The target is the mRNA-degrading endonuclease RelE from Balneolaceae, the toxin of the RelBE toxin-antitoxin system.

Target sequence: MKIIYAISFKKDLSKINDRNTRQQIKRAIQKAKKVDDFKKITNIKSIKGEKNAFRLRAGDYRIGLYLHEDTLELVRVAHRKDIYRLFP

Starting antibody Fv, numbered sequentially along each chain: VH: QVQLVQSGAEVKKPGASVKVSCKASGYTFTDYYMQWVRQAPGQGLEWMGEINPKNGNTEYTENFKDRVTMTRDTSTSTVYMELSSLRSEDTAVYYCARLDQGKPGKEAFDVWGQGTLVTVSS VL: DIQMTQSPSSLSASVGDRVTITCGASENILFYLNWYQQKPGKAPKLLIYGASKLEDGVPSRFSGSGSGTDFTLTISSLQPEDFATYYCQNTYLSPLTFGQGTKVEIK

All structures and outcomes here come from computed predictions, and no affinity has been measured.

With light-chain L30F+Y92I, the binder's hold on the target is predicted to loosen. In the starting design, which is the first template, light-chain Leu30 in CDR-L1 rests against target Ser14. Light-chain Tyr92 in CDR-L3 lies against target Arg22 and hydrogen bonds to it through the backbone. The variant cannot be placed reliably, so its contacts are unknown. Isoleucine lacks the flat ring that suits an arginine neighbour, which may matter, but the two mutations cannot be judged separately.

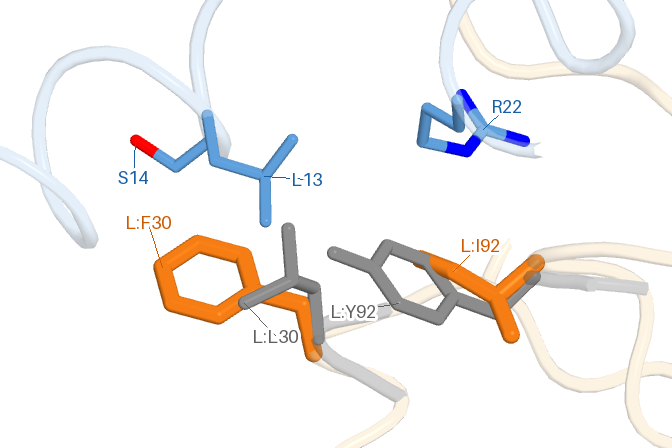
Light-chain L30F+Y92I laid onto the template's pose near target Leu13, Ser14 and Arg22, with old side chains in gray, new ones in orange and target residues in blue. Here and below, any dashes link polar atoms that lie close in one sampled model; only those that persist from model to model count as bonds in the text.

The modelled interaction of the light-chain L96Q variant loses strength against the template. Leu96 in CDR-L3 packs against target Arg19, and with glutamine there the model settles on no dependable pose. Arginine has a hydrocarbon stem beneath its charged tip, and a polar amide is probably a poorer cover for that stem than leucine.

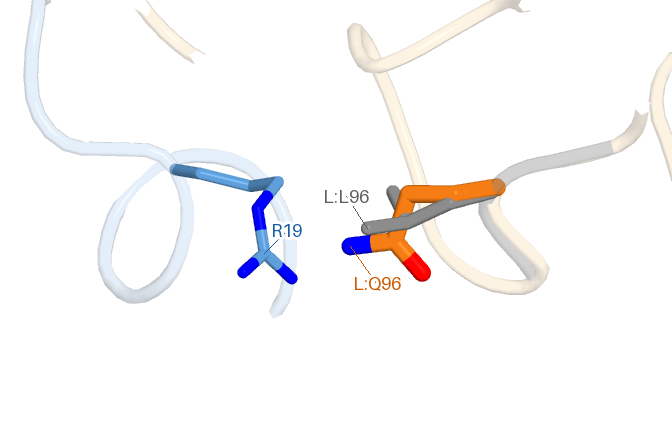
Light-chain L96Q laid onto the template's pose beside target Arg19.

Light-chain Y92L+L93K sharply weakens predicted affinity for the target. In the template, light-chain Tyr92 sits on target Arg22, while its neighbour Leu93 lies across Arg22, Gln23 and Lys26 of the same target helix. No trustworthy placement emerges for the variant. It both removes an aromatic ring and brings a positive charge toward a positive surface, and either could contribute.

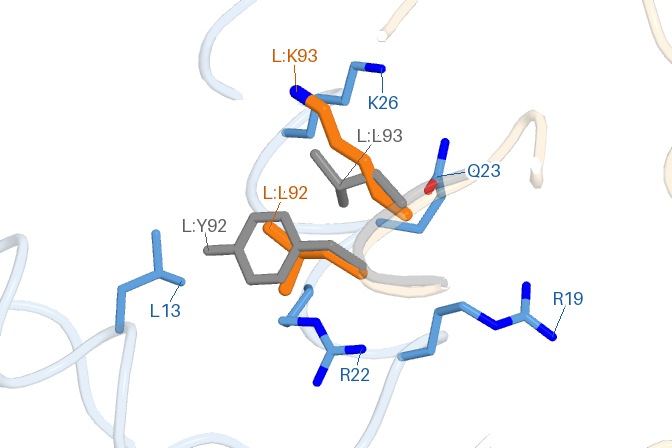
Light-chain Y92L+L93K laid onto the template's pose, with target Leu13, Arg19, Arg22, Gln23 and Lys26.

When heavy-chain Y33I + light-chain L93Y are present, the binder's grip is expected to slacken. Heavy-chain Tyr33 in CDR-H1 hydrogen bonds to target Asn20, which an isoleucine side chain cannot do. At light-chain position 93, a bulky ring replaces the leucine that fits against the target helix. The variant's pose is too uncertain to show which change matters.

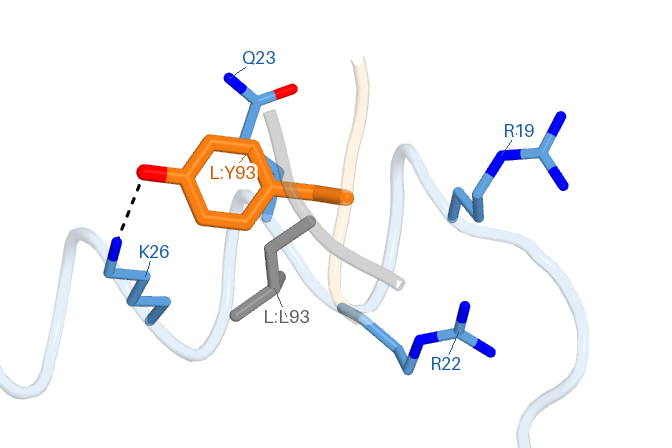
Light-chain L93Y with target Arg19, Arg22, Gln23 and Lys26.

The light-chain L30W+Y32F variant gains a great deal of predicted strength over the template. Where light-chain Leu30 reaches only target Ser14, Trp30 spreads over Tyr5 on a target strand and Phe9, Lys10 and Leu13 on a helix. Light-chain Phe32, also in CDR-L1, gives up the hydrogen bond that Tyr32 makes to target Arg22, but still packs against that residue and adds Leu13 and Ser14. In CDR-H3, heavy-chain Gln101 picks up hydrogen bonding with target Asn17, and Pro104 meets target Lys15.

Burying a largely hydrophobic patch under the broad indole ring is a plausible source of the gain, although this variant cannot divide the credit between its mutations. It becomes the template.

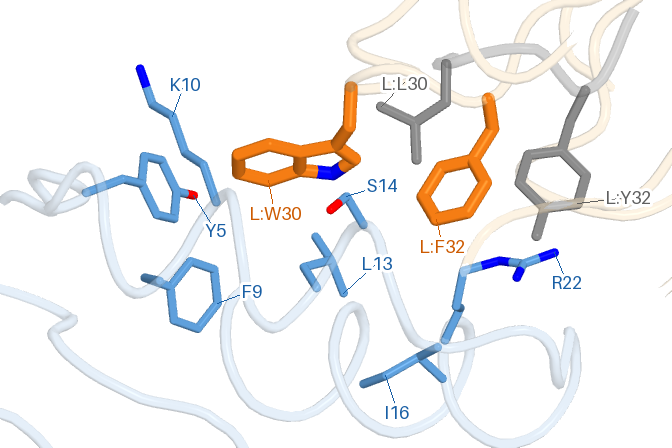
Light-chain L30W+Y32F with target Tyr5, Phe9, Lys10, Leu13, Ser14, Ile16 and Arg22.

Heavy-chain E107D improves computed affinity for the target. In the template, Glu107 in CDR-H3 forms salt bridges with target Arg19 and Arg22, whereas the shorter Asp107 pairs with Arg22 alone. Nearby, heavy-chain Gly105 gains a backbone-to-backbone hydrogen bond with target Ser14. Meanwhile, heavy-chain Glu59 loses its salt bridge to Arg19, Gln101 loses the bond from its own backbone to Asn17, and Pro104 leaves Lys15.

The shorter acid may let the loop settle more comfortably, but the contacts alone do not explain the gain. Asp107 is carried forward.

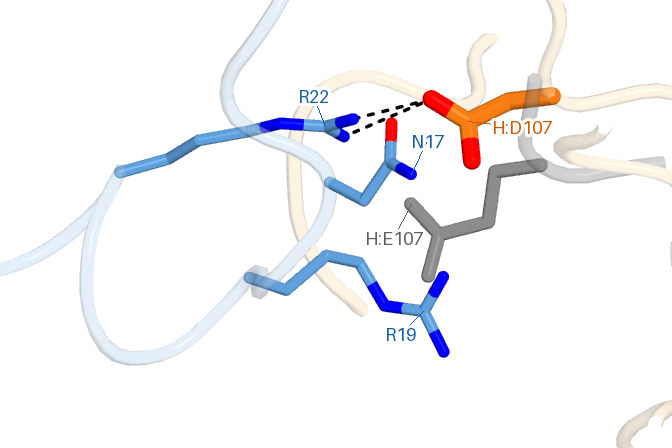
Heavy-chain E107D with target Asn17, Arg19 and Arg22.

With light-chain W30L+T91K, the predicted hold on the target becomes much looser. The first mutation removes the indole that covers target Tyr5, Phe9, Lys10 and Leu13. The second puts a positive side chain in CDR-L3 in place of Thr91, whose backbone hydrogen bonds to target Arg22. The variant has no reliable pose, so lost packing and charge repulsion are both only possible explanations.

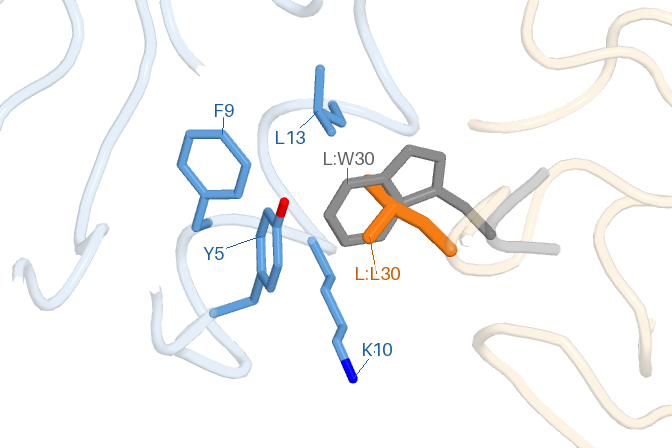
Light-chain W30L with target Tyr5, Phe9, Lys10 and Leu13.

The interaction modelled for heavy-chain Y33P + light-chain Y92W is stronger than the template's. Heavy-chain Tyr33 no longer has a stable contact with the target in this template, and Pro33 has none either. Light-chain Trp92 keeps both the backbone hydrogen bond and the packing that Tyr92 has with target Arg22, and extends to Leu13. The salt bridge between heavy-chain Glu59 and target Arg19 also returns.

The larger ring seems well suited to spanning an arginine and a hydrophobic neighbour, though an indirect effect of the proline cannot be excluded. Both mutations enter the template.

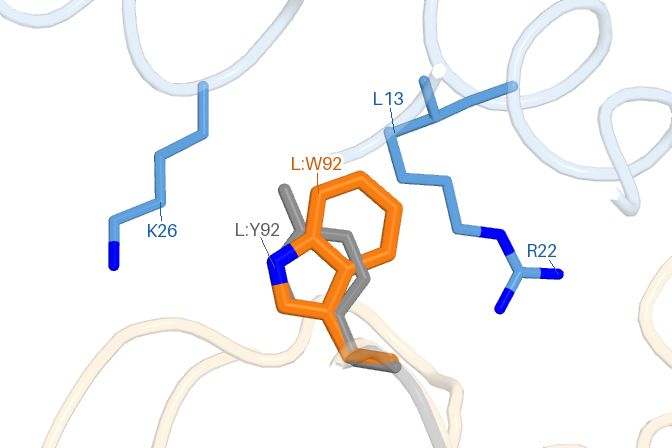
Light-chain Y92W with target Leu13, Arg22 and Lys26.

Light-chain L93F+L96E greatly reduces predicted affinity. In the template, light-chain Leu93 touches target Arg22 and Gln23, and Leu96 touches Arg19. The variant yields no credible pose. An acid near Arg19 might look attractive, but heavy-chain Glu50 and Glu59 already pair with that arginine, so glutamate may crowd like charges together while removing nonpolar cover. The phenylalanine could also fit poorly.

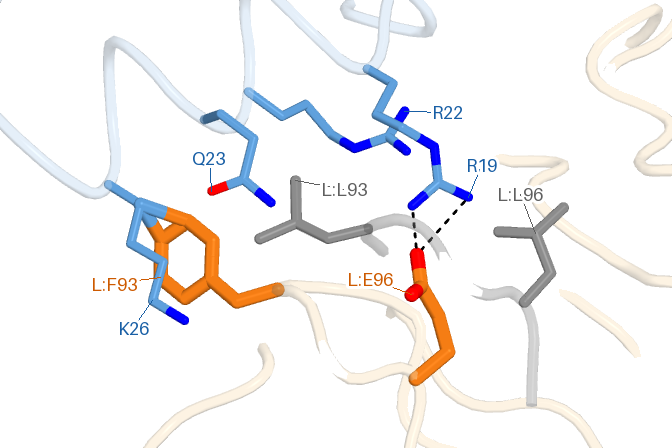
Light-chain L93F+L96E with target Arg19, Arg22, Gln23 and Lys26.

Given light-chain T91R, the binder is expected to hold the target far more loosely. Arg91 retains the backbone hydrogen bond that Thr91 makes to target Arg22, but brings its own positive charge close to that residue. Light-chain Phe32 picks up contact with target Leu13, which evidently does not compensate. With only one mutation involved, repulsion is the likely cause, and it may also have played a part in the earlier variant carrying Lys91.

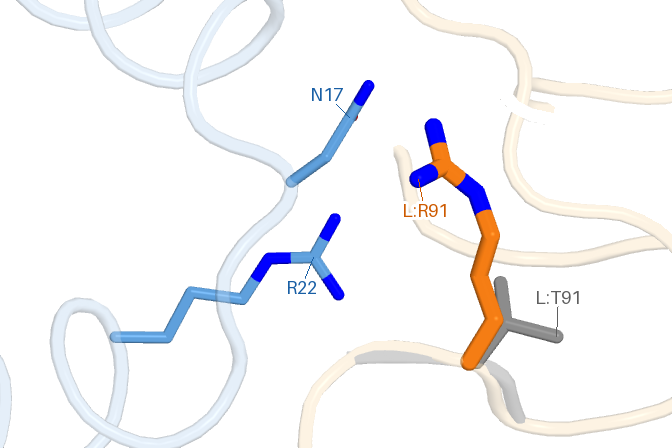
Light-chain T91R with target Asn17 and Arg22.

The heavy-chain D107E + light-chain W30L variant loses modelled strength relative to the template. Light-chain Leu30 touches only Tyr5 of the target patch that Trp30 covers, and the binder shifts its pose. Heavy-chain Glu107 keeps the salt bridge that Asp107 makes with target Arg22 and adds a salt bridge and packing with Lys26. Heavy-chain Asp31 now hydrogen bonds to target Arg19 through the backbone, and Gln101 trades its bond with Asn17 for contacts with Arg19 and Arg22.

Heavy-chain Glu50 and Glu59 both lose their salt bridges to Arg19. The new contacts apparently do not repay those losses and the exposed hydrophobic patch, though neither reversion is tested alone here.

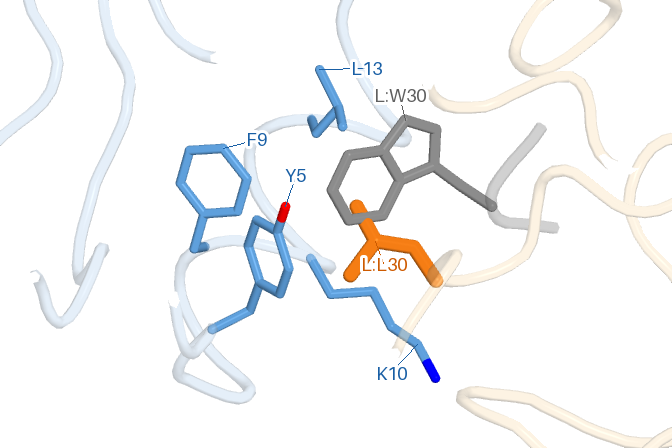
Light-chain W30L with target Tyr5, Phe9, Lys10 and Leu13.

Light-chain T91V+L93R lowers computed affinity by a wide margin. Val91 preserves the backbone hydrogen bond to target Arg22. Arg93, however, gives up the packing of Leu93 on target Arg22 and Gln23, and only grazes Arg19 and Gln23. Light-chain Trp30 loses target Phe9, and Trp92 loses its backbone bond to Arg22. In exchange, light-chain Asn28 and Trp30 reach target Lys26, and Phe32 reaches Leu13. A long positive side chain facing this basic helix plausibly unsettles the surrounding fit.

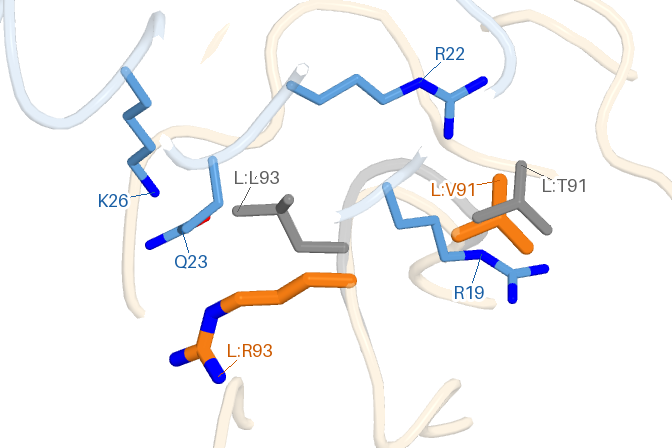
Light-chain T91V+L93R with target Arg19, Arg22, Gln23 and Lys26.

With light-chain T91V alone, the predicted hold stays about the same. Valine is close to threonine in size and shape, and the hydrogen bond to target Arg22 comes from the backbone, so the hydroxyl appears dispensable. This points to L93R as the main cause of the preceding variant's large loss. The template keeps Thr91.

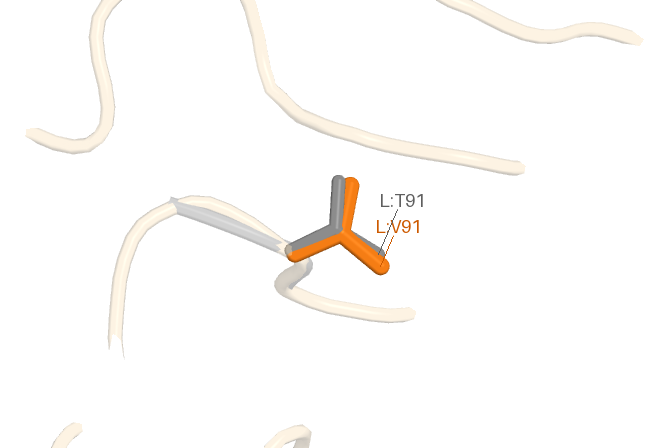
Light-chain T91V, with no target residue close enough to be drawn.

The interaction predicted for light-chain L93H+S94A is far weaker than the template's. His93 turns to target Lys26, hydrogen bonding and packing there, and abandons the contacts of Leu93 with Arg22 and Gln23. Ala94 lacks the hydroxyl with which Ser94 bonds to target Arg19, and makes no lasting contact. Heavy-chain Gln101 regains its backbone bond to target Asn17. The loosening of CDR-L3 from the central arginines probably outweighs these additions, but the share of each mutation is unknown.

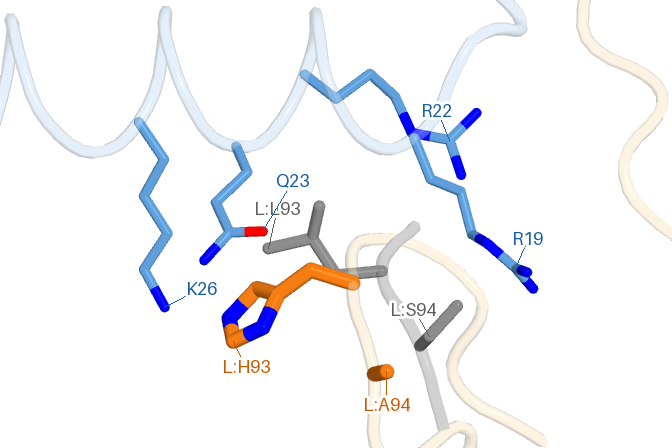
Light-chain L93H+S94A with target Arg19, Arg22, Gln23 and Lys26.

Light-chain E27D+L96A weakens expected affinity for the target. In CDR-L1, Asp27 keeps the salt bridge that Glu27 makes with target Lys26, but Ala96 no longer reaches Arg19 as Leu96 does. Partners around Arg19 reshuffle: heavy-chain Asp107 and the backbone of light-chain Thr91 engage it, while heavy-chain Glu59 and light-chain Ser94 let go. Losing the leucine is the likelier cause, in keeping with L96Q, although the shorter acid is not tested separately.

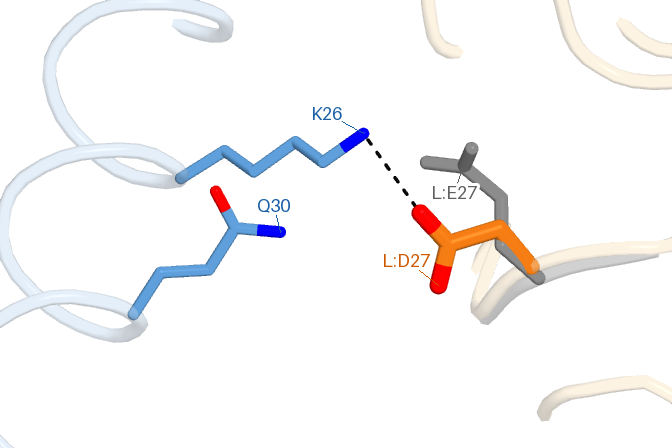
Light-chain E27D with target Lys26 and Gln30.

The best design overall carries heavy-chain Y33P+E107D and light-chain L30W+Y32F+Y92W. It has a confidently modelled interface and is predicted to bind far better than the starting design.

Final sequence: VH: QVQLVQSGAEVKKPGASVKVSCKASGYTFTDYPMQWVRQAPGQGLEWMGEINPKNGNTEYTENFKDRVTMTRDTSTSTVYMELSSLRSEDTAVYYCARLDQGKPGKDAFDVWGQGTLVTVSS VL: DIQMTQSPSSLSASVGDRVTITCGASENIWFFLNWYQQKPGKAPKLLIYGASKLEDGVPSRFSGSGSGTDFTLTISSLQPEDFATYYCQNTWLSPLTFGQGTKVEIK

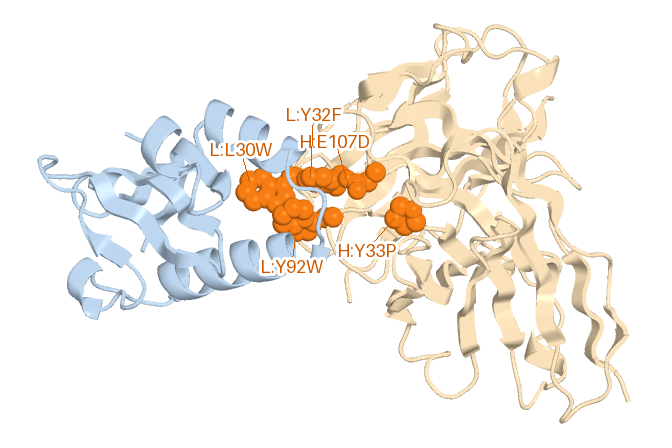
The whole final complex, with the target in pale blue, the binder in pale orange and side chains that differ from the start as orange spheres.

Against this target, the predictions favor broad aromatic cover of the patch formed by Tyr5, Phe9, Lys10 and Leu13. Light-chain Trp30 supplies it, with Phe31 alongside on target Lys10 and Ser14. Light-chain Phe32 and Trp92 lie against target Arg22, and Trp92 also reaches Leu13. The substitutions at positions 30, 32 and 92 all arrive in paired mutations, so their individual worth remains an inference.

The predictions also favor acids facing the target's basic helix: heavy-chain Glu50 and Glu59 for Arg19, heavy-chain Asp107 in preference to glutamate for Arg22, and light-chain Glu27 for Lys26. Heavy-chain Gln101 and Gly105 add hydrogen bonds to target Asn17 and Ser14. In CDR-L3, the preferred pattern is a small neutral threonine or valine at 91, leucines at 93 and 96, and serine at 94 for its bond to Arg19.

The changes to avoid are positive charge at light-chain 91 or 93, a polar or very small residue at 96, and shrinking the rings at 30 or 92. Every variant that replaces light-chain Leu93 or Leu96 is predicted to bind more weakly, and new polar contacts do not rescue variants that give up this packing.